Student: The target is an XRE family transcriptional regulator from Bacteroides, possibly just one domain of it: MMDRKELSFMIKNMRENSGVSKYRASKDSGLTEIQIGYMDDATHSYSIGNMFRYLNAIGGYLQIRSSIYKNSFILKSREDFVIAFKEMRATNQLSQKKAALKIGVNSAIITGIESRNIDTSVDKFIQCVYGLEYEIIVKKAN

The starting design is a 91-residue minibinder: MSREEEREIRRIMRRMERFIARLRRRYSEREVIEMFRYLKEIGLLDNIIIAAQEEDLDPDDLSEEFVKELIKFAEELFREFRRRGGRGRRR

Backbone model:
Amino acid sequence: MMDRKELSFMIKNMRENSGVSKYRASKDSGLTEIQIGYMDDATHSYSIGNMFRYLNAIGGYLQIRSSIYKNSFILKSREDFVIAFKEMRATNQLSQKKAALKIGVNSAIITGIESRNIDTSVDKFIQCVYGLEYEIIVKKAN
Amino acid sequence: MSREEEREIRRIMRRMERFIARLRRRYSEREVIEMFRYLKEIGLLDNIIIAAQEEDLDPDDLSEEFVKELIKFAEELFREFRRRGGRGRRR
């Protein structure tokens, strides 16, 4: 299973391989250079909302796919994740409570994701995706 | 600090009571408010809010260690704030 450091490293590498400085990513995302630096270092958690702002500024996005299930999802925003997560849970044929048990989180985390009331940390995002038998692929839009 | 800014920061602090209670062991309420204002200015407050809220919603054996790391992180940033002249002094 991927973790925050591995995902963050993939995003940082995509920025660097594209020749995009932290300054340029900052201007194009609306995030500060401090925020970009902290996401690149990945020593602390950050929101998927900010993750998607960073990805969009460098021409990246996420694909969610599975070796078990046939459906896949393209994520460019937190809102895309809310929609995809409901579908991933439905594909697993799980209630919110049973999904929380399978993933290994309190059910309040699941309720929060689906209600759009609470932004989601990248750590819980990864745990939820992999817990439902999907994986995260970092992709470049050419 | 404006009255509107302080009201918003106090609202944020109520969403993360366990984290705030631990900061209050070392810092006054005014110092925590100034710390949070600085974290908001540099764009890092949201990261801390989400981590603290998820910890409150989903506590586990690692939660104490995680909160300690967040406190150390906030303390380091607050010390940086003081060095750059954005001071709240204690006597």

How does it sit?

Tutor: Every structure and outcome here comes from prediction, with no assay behind it. The binder leans mainly on its fourth helix. There Leu44 rests against the target's Ile34, Gln35 and Tyr38, Asn47 meets Tyr46, Ile50 lies over Ser47, Asp119 and Ser121, Glu54 hydrogen-bonds to Ser121, and Leu57 reaches Asn106, Ala108 and Ile109. In the following loop, the binder's Asp58 forms a salt bridge with the target's Lys124. The backbones of binder Ile42 and Gly43 hydrogen-bond to target Thr32 and Gln35, and Phe73, from the fifth helix, touches target Tyr38 and His44.

Student: With that as the template, what does L44I do?

Tutor: It is computed to be unfavorable. Leu44 fits against the target's Ile34, Gln35 and Tyr38, whereas the mutant cannot be placed reliably. Isoleucine is just as greasy but branches nearer the backbone, so shape probably matters here.

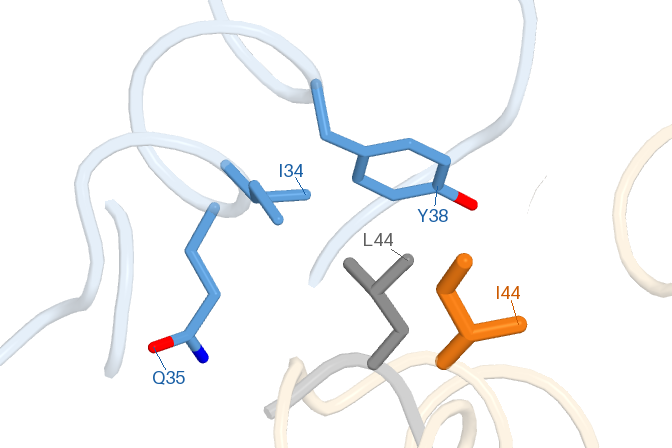
L44I beside the target's Ile34, Gln35 and Tyr38, with the old side chain gray, the new one orange and target residues blue. Only one of the repeated predictions is pictured each time, with dashes for its possible hydrogen bonds; the discussion ignores those that don't recur across predictions.

Student: And E54V?

Tutor: That edit is computed to be strongly unfavorable. Glu54 lies against the target's Ile109 and Lys124 and hydrogen-bonds to both the side chain and backbone of Ser121. Valine has neither the reach nor the polar tip for this, which may explain why no dependable arrangement emerges.

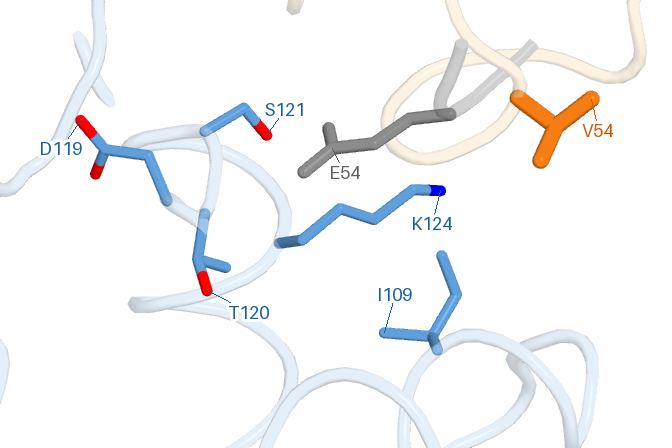
E54V with the target's Ile109, Ser121 and Lys124.

Student: What about D58L?

Tutor: It is computed to be unfavorable. Asp58 nestles among the target's Val105, Asn106 and Ile109 while pairing with Lys124. Leucine might suit the nonpolar neighbors but cannot form a salt bridge, and the mutant's position is uncertain. I infer that the charge is useful.

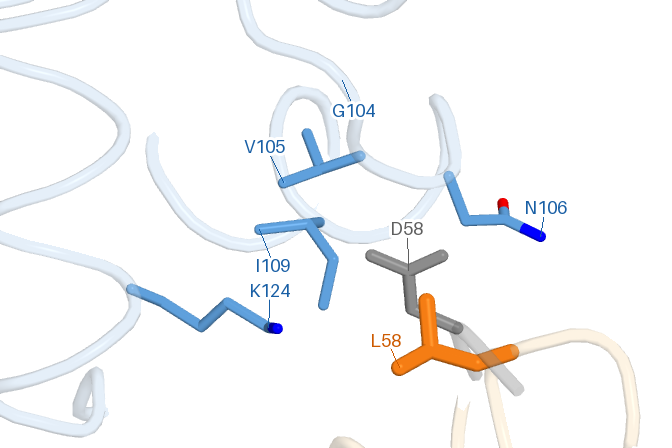
D58L near the target's Val105, Asn106, Ile109 and Lys124.

Student: How does I50T/E54D/L57V fare?

Tutor: The combination is computed to be highly unfavorable, and no trustworthy complex forms. All three side chains on the fourth helix shrink: Ile50 over the target's Ser47, Asp119 and Ser121, Glu54 at Ser121, and Leu57 by Ala108 and Ile109. Aspartate keeps the charge with less reach, but no single edit can be blamed.

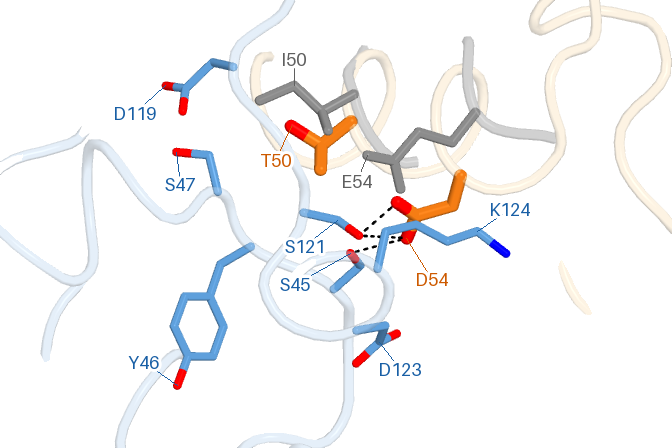
E54D and I50T with target residues including Ser47, Asp119, Ser121 and Lys124.

Student: What happens with R3E/N47D/A51Q?

Tutor: This mutant is computed to be favorable and becomes the template. Asp47 keeps asparagine's contact with the target's Tyr46 and adds hydrogen bonds to Asn50 and the Ser47 backbone. Ala51 had no consistent partner, but the longer Gln51 hydrogen-bonds to the backbone of target Ser45. The binder's Ile50 also picks up Thr120, while position 3, in the first helix, stays off the interface. The new polar bonds plausibly help, though the edits share the credit.

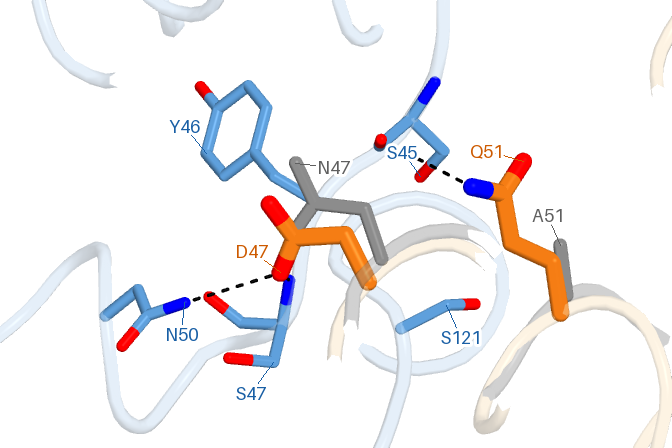
N47D and A51Q with the target's Ser45, Tyr46, Ser47 and Asn50.

Student: And I71V?

Tutor: It is computed to be strongly favorable, so it is carried forward into the template. Neither isoleucine nor valine at this fifth-helix position holds a contact with the target. Elsewhere, the binder's Asp47 gains a hydrogen bond to target Gln35. Trimming a methyl group may let the helices settle differently, but the contacts hardly explain so large an effect.

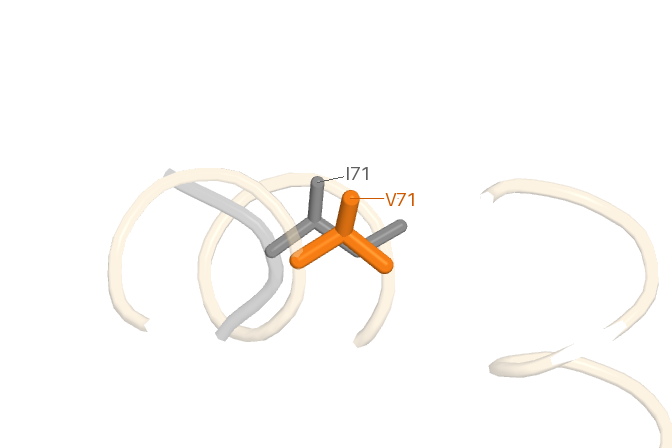
I71V, with no target residue close enough to be drawn.

Student: What comes of I50T/F66E/F81Y?

Tutor: Together they are computed to be very unfavorable, leaving the binder without a reliable placement. Ile50 had covered the target's Ser47 and Asp119 through Ser121. Phe66 and Phe81, in the fifth helix, had no lasting target contact, so making them more polar might disturb the binder's own fold. The effects cannot be separated here.

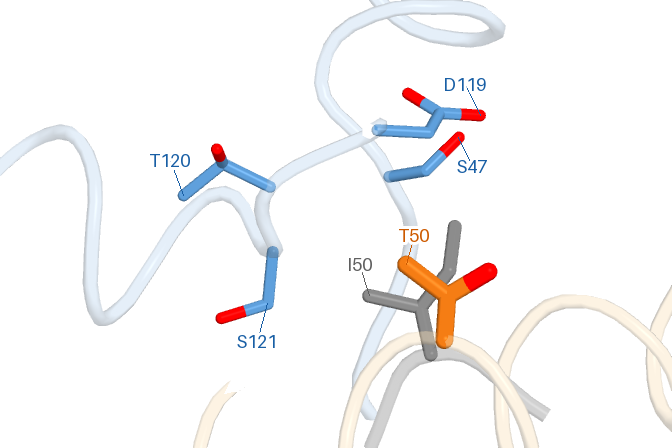
I50T against the target's Ser47, Asp119, Thr120 and Ser121.

Student: How about F66E/A74I/L77A?

Tutor: This fifth-helix set is computed to be strongly unfavorable. Positions 66 and 74 stay off the target, and Ala77, like Leu77, only grazes its Tyr38. Yet the binder's Gln51 loses its bond to the Ser45 backbone, and Asp58 loses both Val105 and a hydrogen bond the template makes to the Asn106 backbone. Altered packing within the binder may be spreading to the interface.

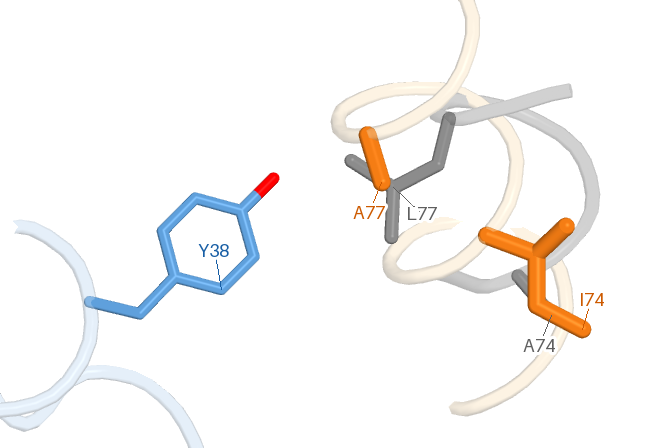
L77A and A74I with the target's Tyr38.

Student: What does D58W do?

Tutor: It is computed to be highly unfavorable. Tryptophan lies along the target's Gly104, Val105 and Asn106, but gives up aspartate's Ile109 contact, its bond to the Asn106 backbone and the Lys124 salt bridge. The binder's Asp47 also trades a bond to Gln35 for one to Ser47. As with leucine, a nonpolar surface seems a poor substitute for the carboxylate.

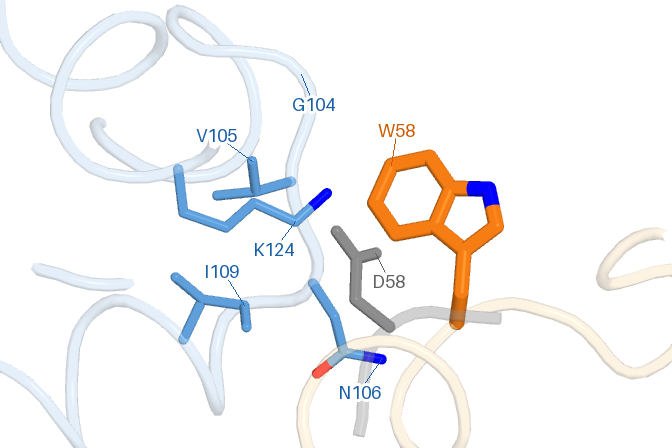
D58W with the target's Gly104, Val105, Asn106, Ile109 and Lys124.

Student: And M16F/I50T/L77A?

Tutor: That mutant is computed to be very unfavorable, and where it would sit is unclear. Met16 is in a loop with no regular target contact, Leu77 just brushes the target's Tyr38, and Ile50 covers the patch around Thr120. Ile50 is the most direct link to the interface, but any of the edits could contribute.

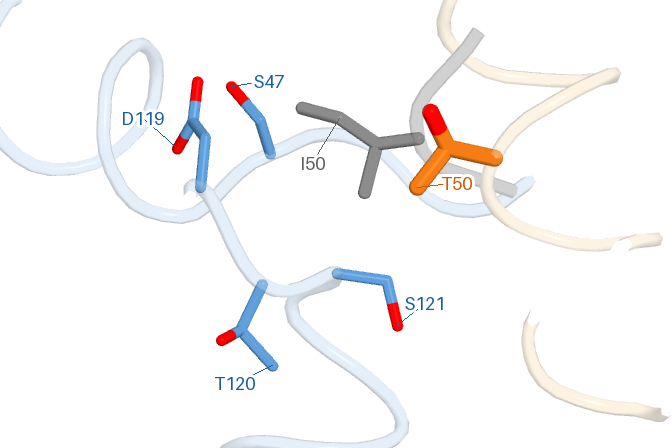
I50T beside the target's Ser47, Asp119, Thr120 and Ser121.

Student: What about L77A alone?

Tutor: By itself it is computed to be strongly unfavorable. The faint touch on the target's Tyr38 disappears, the binder's Asp47 loses its bond to Gln35, and Ile50 loses Thr120. So slight a direct contact is unlikely to account for this. Leucine's bulk more probably supports the helices that present the binding surface.

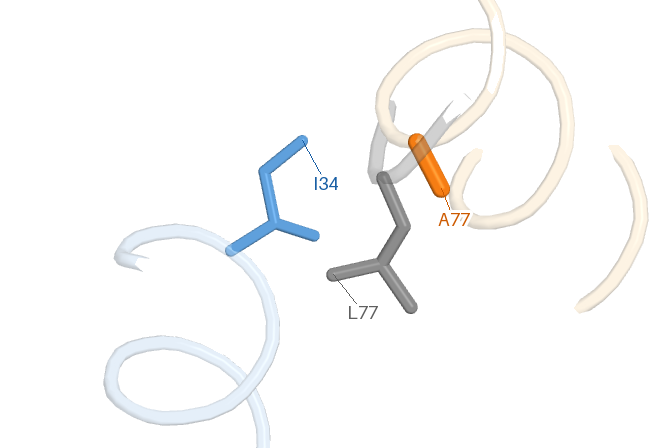
L77A near the target's Ile34, with the old binder laid onto the new pose.

Student: How does G43Y/Q51H/D58G come out?

Tutor: It is computed to be highly unfavorable. Tyr43 keeps glycine's backbone bond to the target's Gln35 and adds contact with Thr32, but neighboring Ile42 loses its bond to Thr32. His51 still touches target Ser45, without glutamine's hydrogen bond. Gly58 abandons all of aspartate's contacts, including the Lys124 salt bridge. The binder's Asp47 gains a bond to Ser47, but the combined losses apparently outweigh the gains.

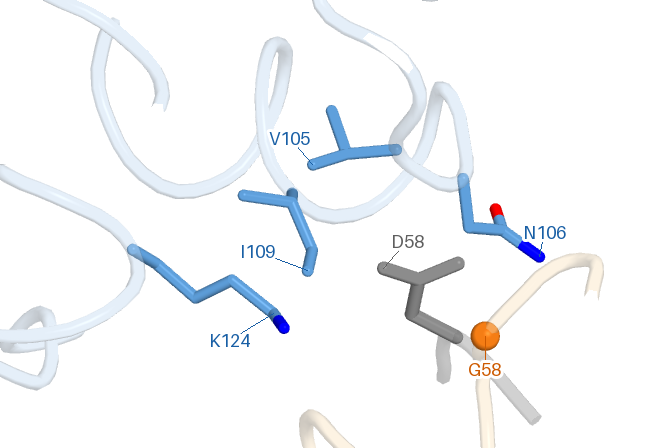
D58G with the target's Val105, Asn106, Ile109 and Lys124.

Student: And I49V/I50T/L77A?

Tutor: These edits are computed to be strongly unfavorable. Position 49, in the fourth helix, stays clear of the target, Thr50 keeps isoleucine's neighbors, and Ala77 still skims target Tyr38. However, the binder shifts, and its Asp47 exchanges the Gln35 bond for one to Ser47. Since L77A is costly alone, this says little about the other edits.

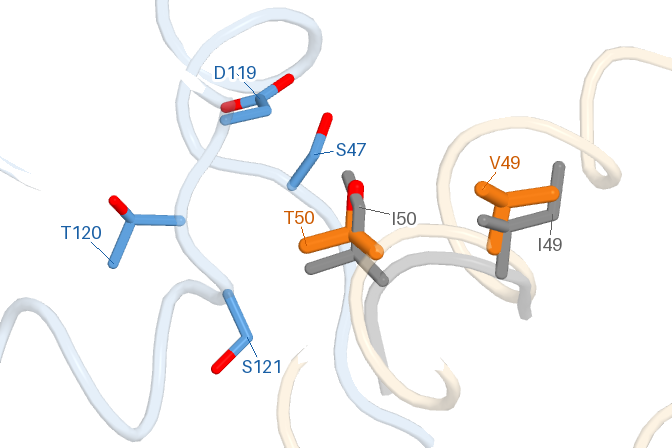
I50T and I49V with the target's Ser47, Asp119, Thr120 and Ser121.

Student: What does I50T do on its own?

Tutor: It is computed to be very unfavorable. Threonine still meets the target's Ser47, Thr120 and Ser121 but no longer Asp119. That contact survived in the previous mutant, so the likelier common problem is a smaller, more polar side chain. Although these target residues are polar, isoleucine seems to fill the space between them better.

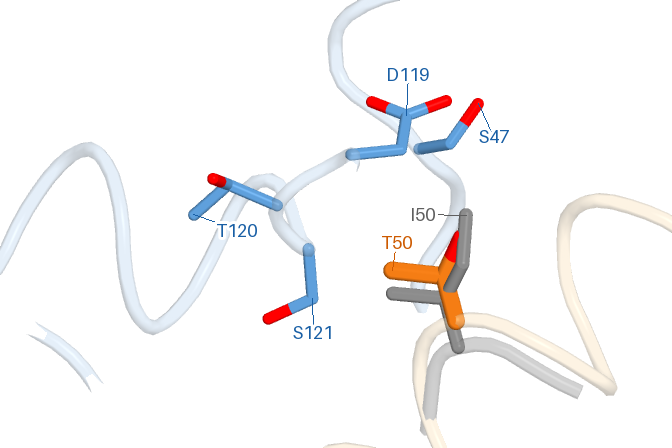
I50T among the target's Ser47, Asp119, Thr120 and Ser121.

Student: What about E54V/D58N/L77V?

Tutor: The set is computed to be highly unfavorable and yields no credible arrangement. It removes both binder carboxylates near the target's Lys124, along with the tip that Glu54 uses to bond to Ser121, and shortens Leu77 near Tyr38. E54V was already damaging in the starting design, so the costs of Asn58 and Val77 remain unknown.

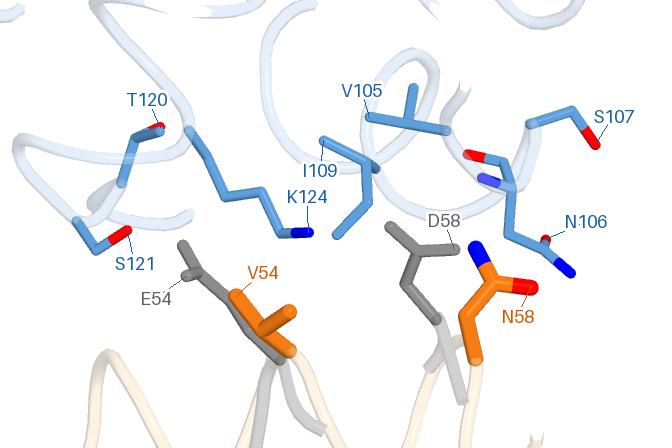
E54V and D58N near the target's Asn106, Ser121 and Lys124, with the mutant laid onto the earlier design's pose.

Student: And E54Y?

Tutor: It is computed to be strongly unfavorable, again with no dependable placement. Tyrosine has length and a hydroxyl, but its rigid, uncharged ring probably cannot reproduce glutamate's bonds to the target's Ser121 or complement Lys124. Taken with valine, it suggests this site needs a flexible, acidic side chain.

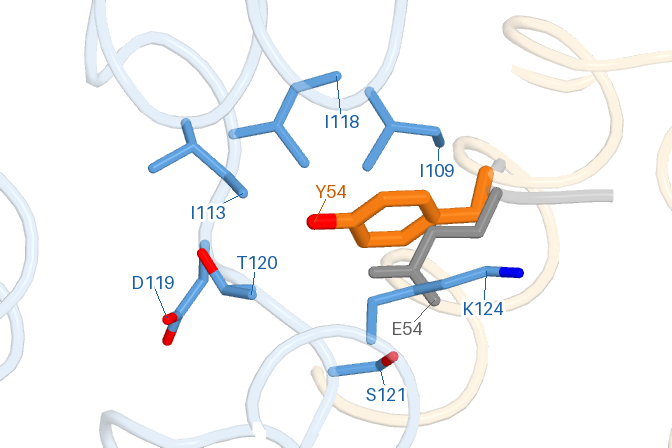
E54Y with target residues including Ile109, Ser121 and Lys124.

Student: What happens with D47N?

Tutor: This reversion is computed to be very unfavorable. Asparagine keeps the contact with the target's Tyr46 but loses the hydrogen bonds to Gln35, Asn50 and the Ser47 backbone, and the binder's Ile50 slips off Thr120. The side chains are nearly the same size, so the carboxylate's strength as an acceptor is the likely difference. This isolates Asp47 as important in the template.

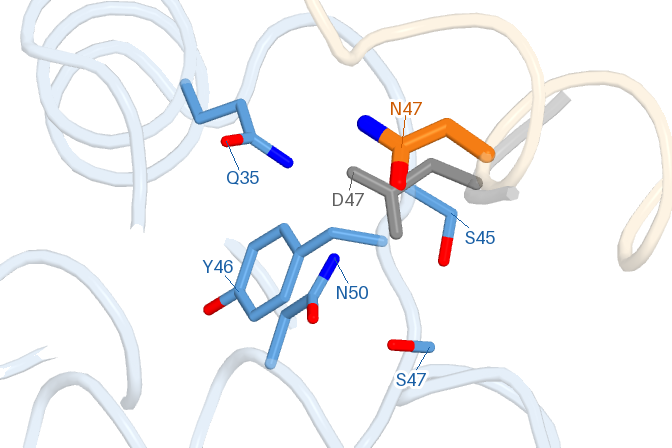
D47N with the target's Gln35, Tyr46, Ser47 and Asn50.

Student: Which design comes out best overall?

Tutor: The one carrying R3E/N47D/A51Q/I71V. It is computed to be far more favorable than the start, with a confidently predicted interface.

Its sequence is: MSEEEEREIRRIMRRMERFIARLRRRYSEREVIEMFRYLKEIGLLDDIIIQAQEEDLDPDDLSEEFVKELVKFAEELFREFRRRGGRGRRR

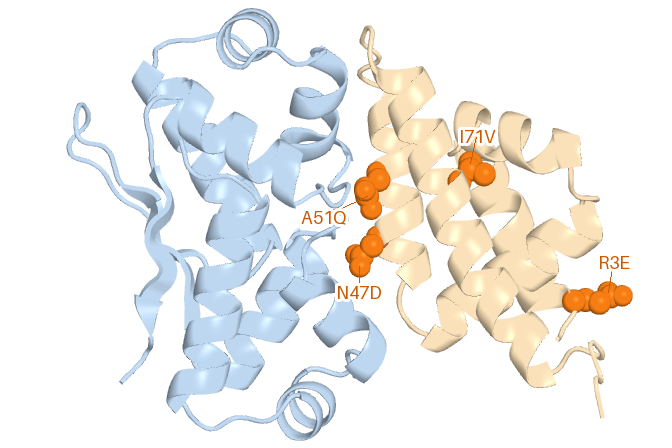
The whole final complex, with the target pale blue, the binder pale orange and side chains that differ from the start as orange spheres.

Student: So what does this target want from a binder?

Tutor: The predictions favor acidic side chains at three binder positions: Asp47 accepting hydrogen bonds from the target's Gln35, Ser47 and Asn50, Glu54 reaching Ser121, and Asp58 pairing with Lys124. Alongside them, they favor hydrophobic residues of the proper shape, with Leu44 against target Gln35 and Tyr38, and Ile50 over Ser47 and Asp119 through Ser121. Gln51 adds a bond to the target's Ser45 backbone, though its benefit is never isolated. The binder's Ile42, Gly43, Leu57 and Phe73 complete the interface.

Behind that surface, the predictions favor valine over isoleucine at 71 and leucine over alanine at 77, probably through the binder's own packing. They argue against neutralizing the three acids, even with a similar amide at 47 or a large ring at 54 or 58, and against isoleucine at 44 or threonine at 50.